The target is SH3 domain-binding glutamic acid-rich-like protein: MPIKVYYTSTASSSKLEGNQRKIDMILTAKKIEFEKLDVASSEENKKKMRELMGDDKAVAPQIFNDDQYCGNFEKFEEANESDTLKEFLKLE

The starting design is a 93-residue minibinder: DEEEEEEEEEDEEQWRIRREYAELIEDLMDDVEEILPDEPEAREAYMDYLEFLLDELETDEDVDFEEIIKDLKEINEFREEIRLERELEEYAS

Predicted complex (target, then binder):
Amino acid sequence: MPIKVYYTSTASSSKLEGNQRKIDMILTAKKIEFEKLDVASSEENKKKMRELMGDDKAVAPQIFNDDQYCGNFEKFEEANESDTLKEFLKLE
Amino acid sequence: DEEEEEEEEEDEEQWRIRREYAELIEDLMDDVEEILPDEPEAREAYMDYLEFLLDELETDEDVDFEEIIKDLKEINEFREEIRLERELEEYAS
Repeated sequence: MPIKVYYTSTASSSKLEGNQRKIDMILTAKKIEFEKLDVASSEENKKKMRELMGDDKAVAPQIFNDDQYCGNFEKFEEANESDTLKEFLKLE
Repeated sequence: DEEEEEEEEEDEEQWRIRREYAELIEDLMDDVEEILPDEPEAREAYMDYLEFLLDELETDEDVDFEEIIKDLKEINEFREEIRLERELEEYAS
């Protein structure tokens, strides 16, 4: 599975929780296989996400194709709305 | 008294609107459970999001109705795609 979604199981706001659920819903509806990686329960997941982004303050959710950073929720939603999600996910 | 009456009417209208969206969401939840029995992961994902929206409508003071409308329209389009897929499968079999 090349698509990885880093998320947090301890969301601090309902907006964050809703955004993470939308990612899950949209990928599932479009039958795009993905792996969810919880940064709240695993320091390794959090460090990996931040290392790959080059941003040691980055927070979930963040979307990757394997180790390639695709974008955050706002970019994901823009891609879905313009029907370019496969390009955003680098799945061409 | 007039000022208090206007505030009560605005509160009542906001809660009426929330109830209308809650009823629409509940209808969508029924459809998702009925339409997607063989796709448990998709069903769970949609049910989780719809349940989240219901909770937001009941508890949050600042609800973004424009965002909710957008989300419900997208979910409704997916519902119609699934119904079409099932109709085509029935026809092709």

The site is a mostly helical surface of the target, running from S14 to K31, with E77, N80, E81 and D83 alongside. It mixes charged side chains with a nonpolar patch around M25 and A29, and the binder meets it mainly through its second and third helices. All structures here are modeled, so every effect on binding is a prediction. Each trial makes substitutions in the binder and is compared with the parent, the best design so far.

What happens with E41A and F52N, when E41 only grazes target T28 and F52 lies against target S14, E17, G18 and R21? The pair is predicted to impair binding. The model cannot place the variant reliably. Losing the broad aromatic ring is the likelier cause, though the substitutions are not separated.

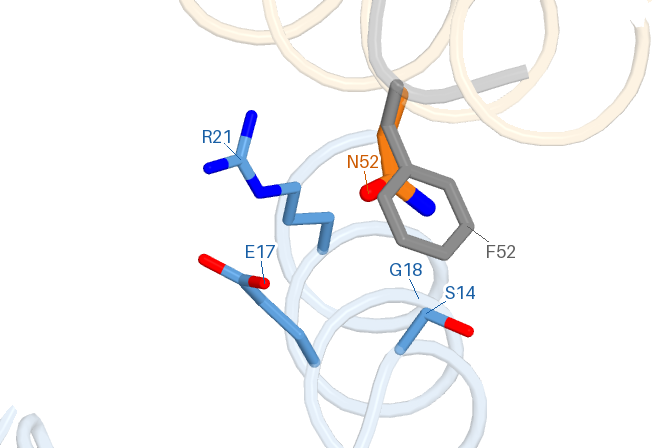
F52N beside target S14, E17, G18 and R21, with the old side chain gray, the new one orange and target residues blue. Throughout, dashed lines are the polar contacts of just the one model drawn; the discussion ignores those that don't recur across predictions.

How about E67Q with F78L? E67 forms a salt bridge with target K22 but sits near the like-charged target E77, while F78 has no steady partner. Predicted binding is about unchanged, and the parent stays. Q67 only brushes target K22, and L78 meets target A29, so gains and losses may cancel.

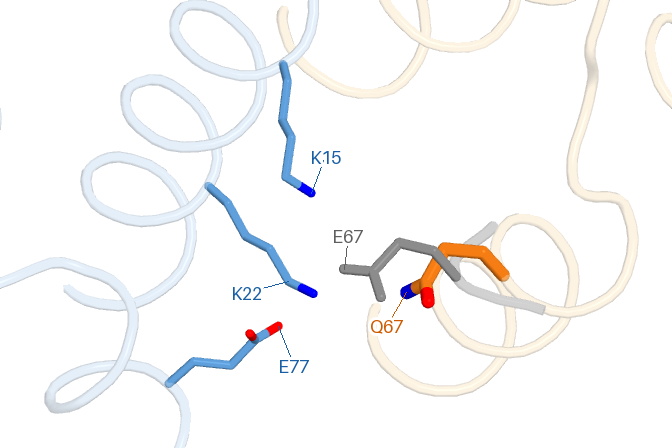
E67Q with target K15, K22 and E77.

Does D71F matter, given that D71 rests on target K22, pairs with its charge and lies near target E77? By the model, it makes little difference and is not kept. F71 rests on target M25 instead, perhaps making up for the salt bridge with nonpolar contact.

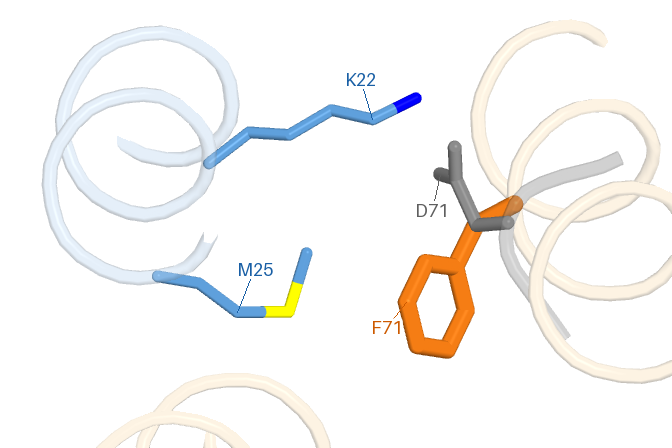
D71F with target K22 and M25.

What follows from Y46R and F52M, where Y46 covers target M25 and A29, and F52 the stretch from target S14 to R21? Together they are expected to hurt. No dependable pose emerges. Flexible chains may be poor replacements for these rings, though either substitution could be responsible.

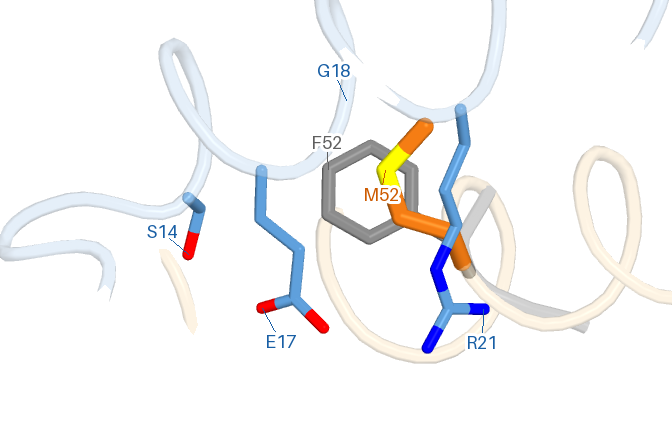
F52M with target S14, E17, G18 and R21.

And F52I with D71W, which change that same phenylalanine and the aspartate paired with target K22? This variant is less likely to bind, by the model, and its placement is uncertain. Branched isoleucine may not reproduce a flat ring's contact, but the bulky W71 could also contribute.

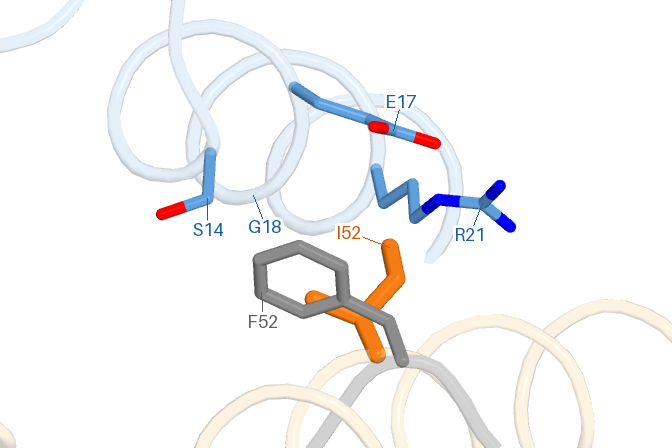
F52I, overlaid on the parent's pose, with target S14, E17, G18 and R21.

What does A45S do to a residue nestled against target M25 and T28? The predicted effect is neutral, so alanine remains. S45 hydrogen-bonds to the backbone of target M25, suggesting that a small polar group fits without adding much.

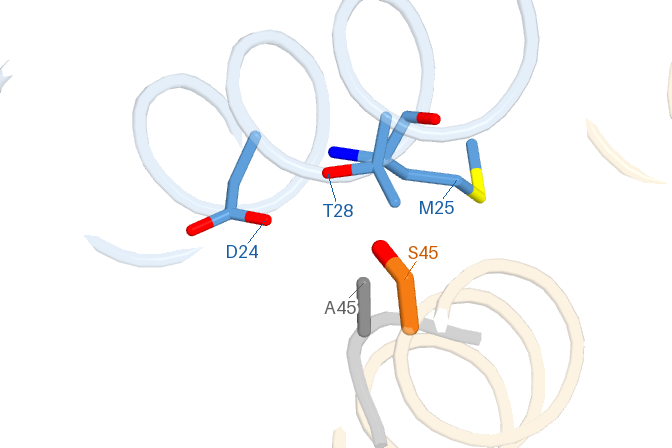
A45S with target D24, M25 and T28.

Where do E39S and Y46N lead, when loop residue E39 pairs with target K31 and Y46 lies over target M25 and A29? They are expected to reduce affinity. The model finds no convincing complex. The loss of a salt bridge, of aromatic cover on the nonpolar patch, or of both could explain it.

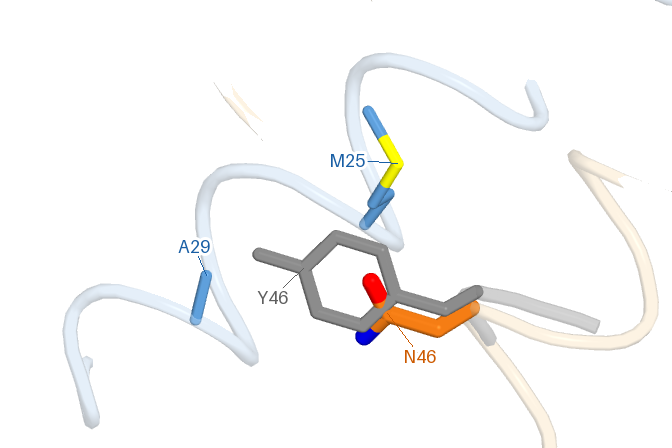
Y46N with target M25 and A29.

What of D48N and D71E, with D48 scarcely reaching target R21 and D71 paired with target K22? The predicted effect is positive, and this becomes the parent. N48 hydrogen-bonds through its backbone to target R21, while E71 keeps the salt bridge. Farther along, binder F78 and E81 engage target K30, although some contacts elsewhere lapse. The binder may be settling differently, and neither substitution can be credited alone.

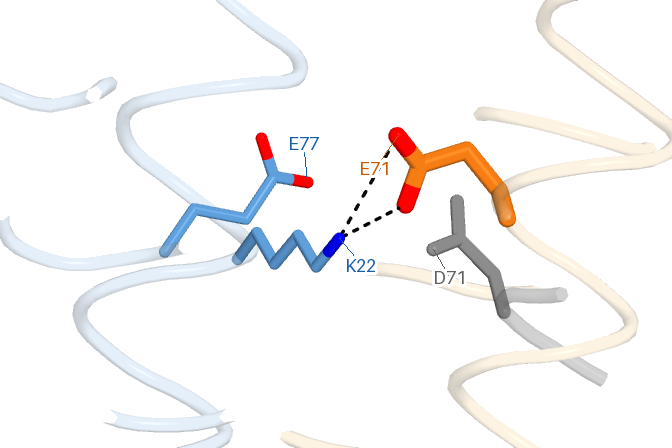
D71E with target K22 and E77.

How do F52M and F78K fare, now that F78 lies against target A29 and K30 and F52 still spans target S14 to R21? They are predicted to impair binding severely, leaving no trustworthy pose. Both rings are gone, and a lysine beside target K30 could add repulsion.

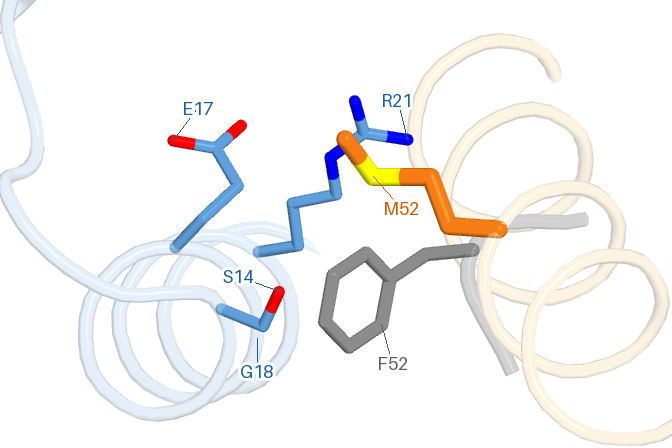
F52M, overlaid on the parent's pose, with target S14, E17, G18 and R21.

What about Y46K with E81G? Y46 touches target M25, and binder E81 pairs with target K30 near the acidic target D83. The variant is far less likely to bind, by the model, which cannot settle on its position. Lysine probably suits the methionine poorly, while glycine removes a salt bridge and may loosen the helix.

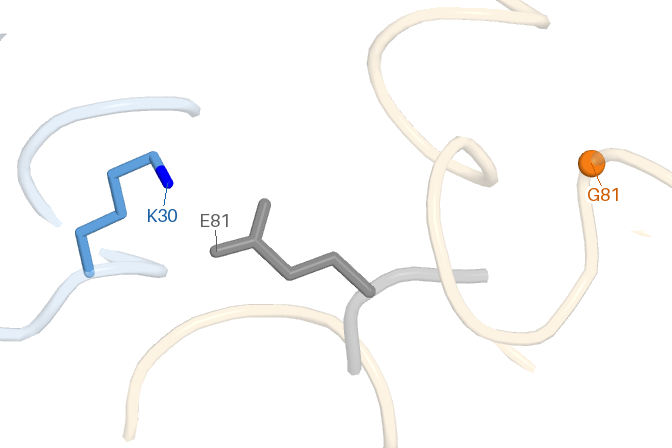
Binder E81G, overlaid on the parent's pose, with target K30.

What comes of A45Y, at the alanine facing target M25 and T28? It is expected to hurt badly. No reliable pose is found. Since serine is tolerated, this lone substitution suggests that the helix lies too close to the target to admit a ring.

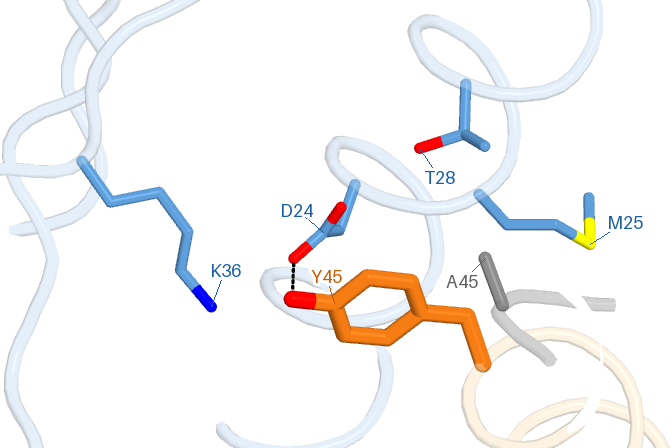
A45Y with target D24, M25, T28 and K36.

Then how about A45Q, at the same spot, together with E67Q, whose glutamate now pairs with target K15? The predicted effect is negative, and the binding mode is uncertain. E67Q appeared in a neutral pair on the earlier parent, so crowding at position 45 seems likelier, though the lost salt bridge may count too.

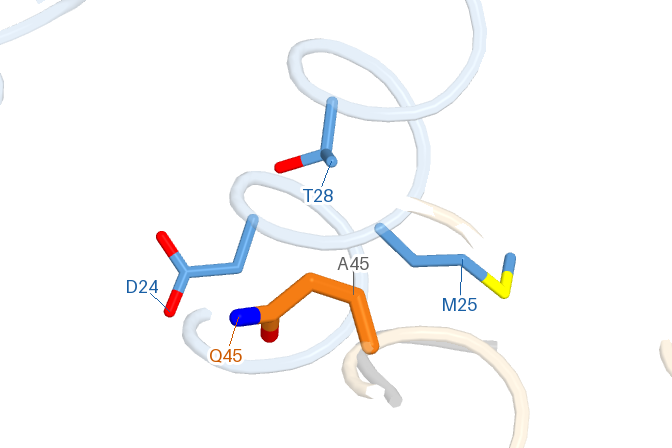
A45Q with target D24, M25 and T28.

What do F52W and E56Q bring, where F52 covers target S14, E17, G18 and R21, and E56 hydrogen-bonds to target S14? They are expected to enhance affinity, and both are carried forward. W52 keeps those contacts and adds hydrogen bonding to target S14, including its backbone, while Q56 retains its own bond. An indole offers both a flat face and a donor, which plausibly suits the shallow surface at target G18, although Q56 may share the credit.

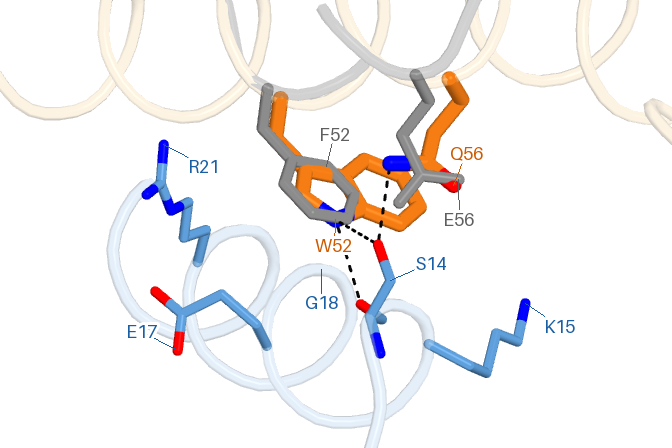
F52W and E56Q with target S14, K15, E17, G18 and R21.

Does L24M have any effect from the binder's first helix, where L24 has no steady target contact? It is predicted to improve binding greatly and joins the parent. M24 makes no lasting contact either. Binder E85 gains a salt bridge to target K30 while other contacts fade. A shift in the binder's own packing is possible, but the contacts do not explain so large a gain.

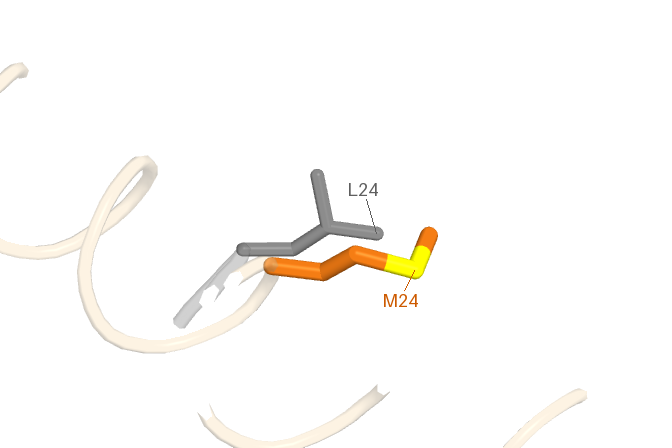
L24M, with no target residue near enough to draw.

What happens with E81K and R86Q? Binder E81 pairs with target K30, and R86 hydrogen-bonds to the backbone of target A29 while leaning on the like-charged target K31. A large drop in affinity is expected. Neither new residue holds a target contact, and binder E85 also loses target K30. This end of the third helix seems to lose its grip, perhaps partly because K81 repels that lysine.

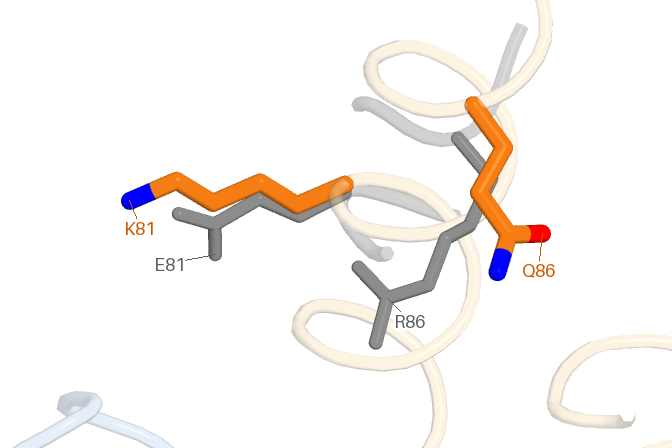
R86Q and E81K, with the old binder overlaid on the new pose and no target residue near enough to draw.

How much does I82V change, when I82 rests on target A29? The predicted effect is strongly negative. V82 no longer holds that contact, binder F78 loses target M25 and I26, and binder E81 loses target K30. Isoleucine's extra carbon apparently helps seat this whole stretch of helix.

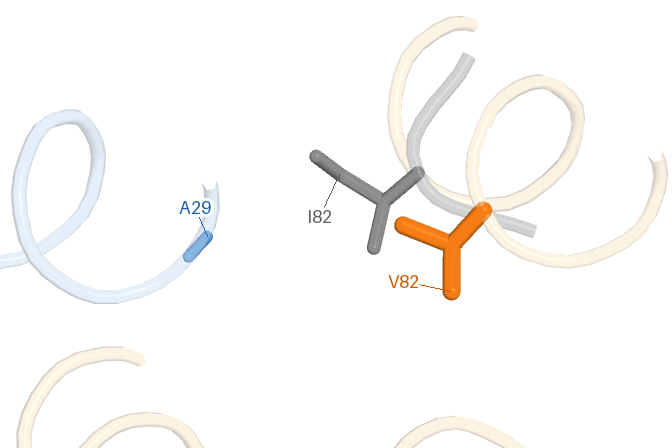
I82V with target A29.

What about A42I and Y46F, with A42 against target T28 and Y46 against target M25? The pair is expected to reduce affinity sharply. Both new residues keep those partners and reach target A29, yet binder A45 loses target D24, F78 loses target M25, and binder E81 loses target K30. Added bulk at position 42 may wedge the surfaces apart.

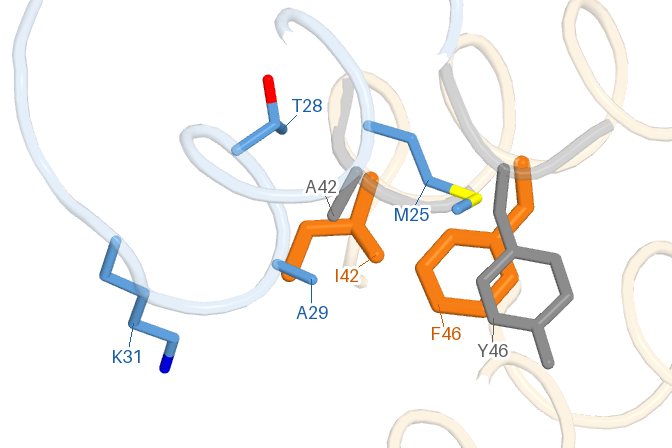
A42I and Y46F with target M25, T28, A29 and K31.

And what does Y46F, at the tyrosine on target M25, do alongside L88E, whose leucine has no steady target partner? This variant is more likely to bind, by the model, and is kept. F46 stays on target M25, E88 makes no lasting contact, and binder I82 adds target K30. Either substitution could supply the gain, but the hydroxyl looks dispensable, which points to A42I as the trouble in the previous trial.

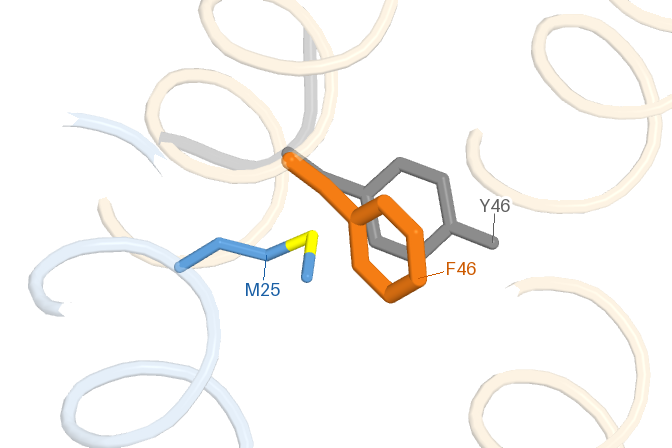
Y46F with target M25.

The best design carries L24M, Y46F, D48N, F52W, E56Q, D71E and L88E, and is far more likely to bind than the start, by the model, with a confidently predicted interface: DEEEEEEEEEDEEQWRIRREYAEMIEDLMDDVEEILPDEPEAREAFMNYLEWLLDQLETDEDVDFEEIIKELKEINEFREEIRLEREEEEYAS

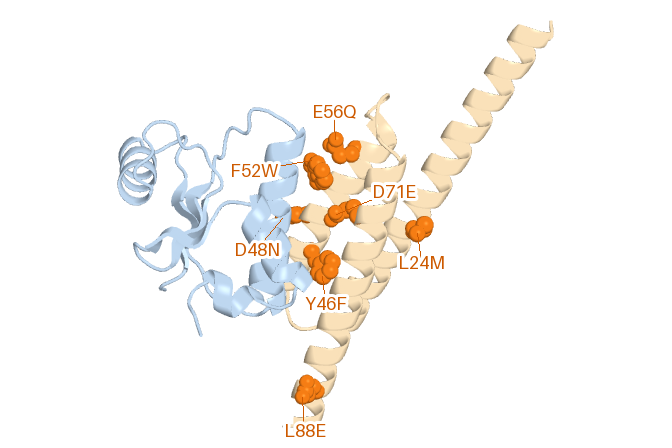
The whole final complex, with the target pale blue, the binder pale orange and side chains that differ from the start as orange spheres.

So what does this target want? The predictions favor aromatic rings along the binder's second helix: tryptophan at 52 by target S14 and G18, the untested Y49 across target G18 to M25, and phenylalanine or tyrosine at 46 on target M25. Positions 42 and 45, facing target T28, are best kept small. The amides N48 and Q56 accompany hydrogen bonds to target R21 and S14.

On the third helix, the predictions favor nonpolar F78 and I82 around target A29, with R86 bonding to its backbone. Acidic residues meet the target's lysines: binder E71 and E74 at K22, binder E81 and E85 at K30, and binder E89 at K31. Away from the interface, methionine is favored at binder position 24. The changes to avoid are bulk at 45 and probably 42, shortening I82 and, judging from paired substitutions, removing the rings at 46 and 52 or placing lysine opposite target K30.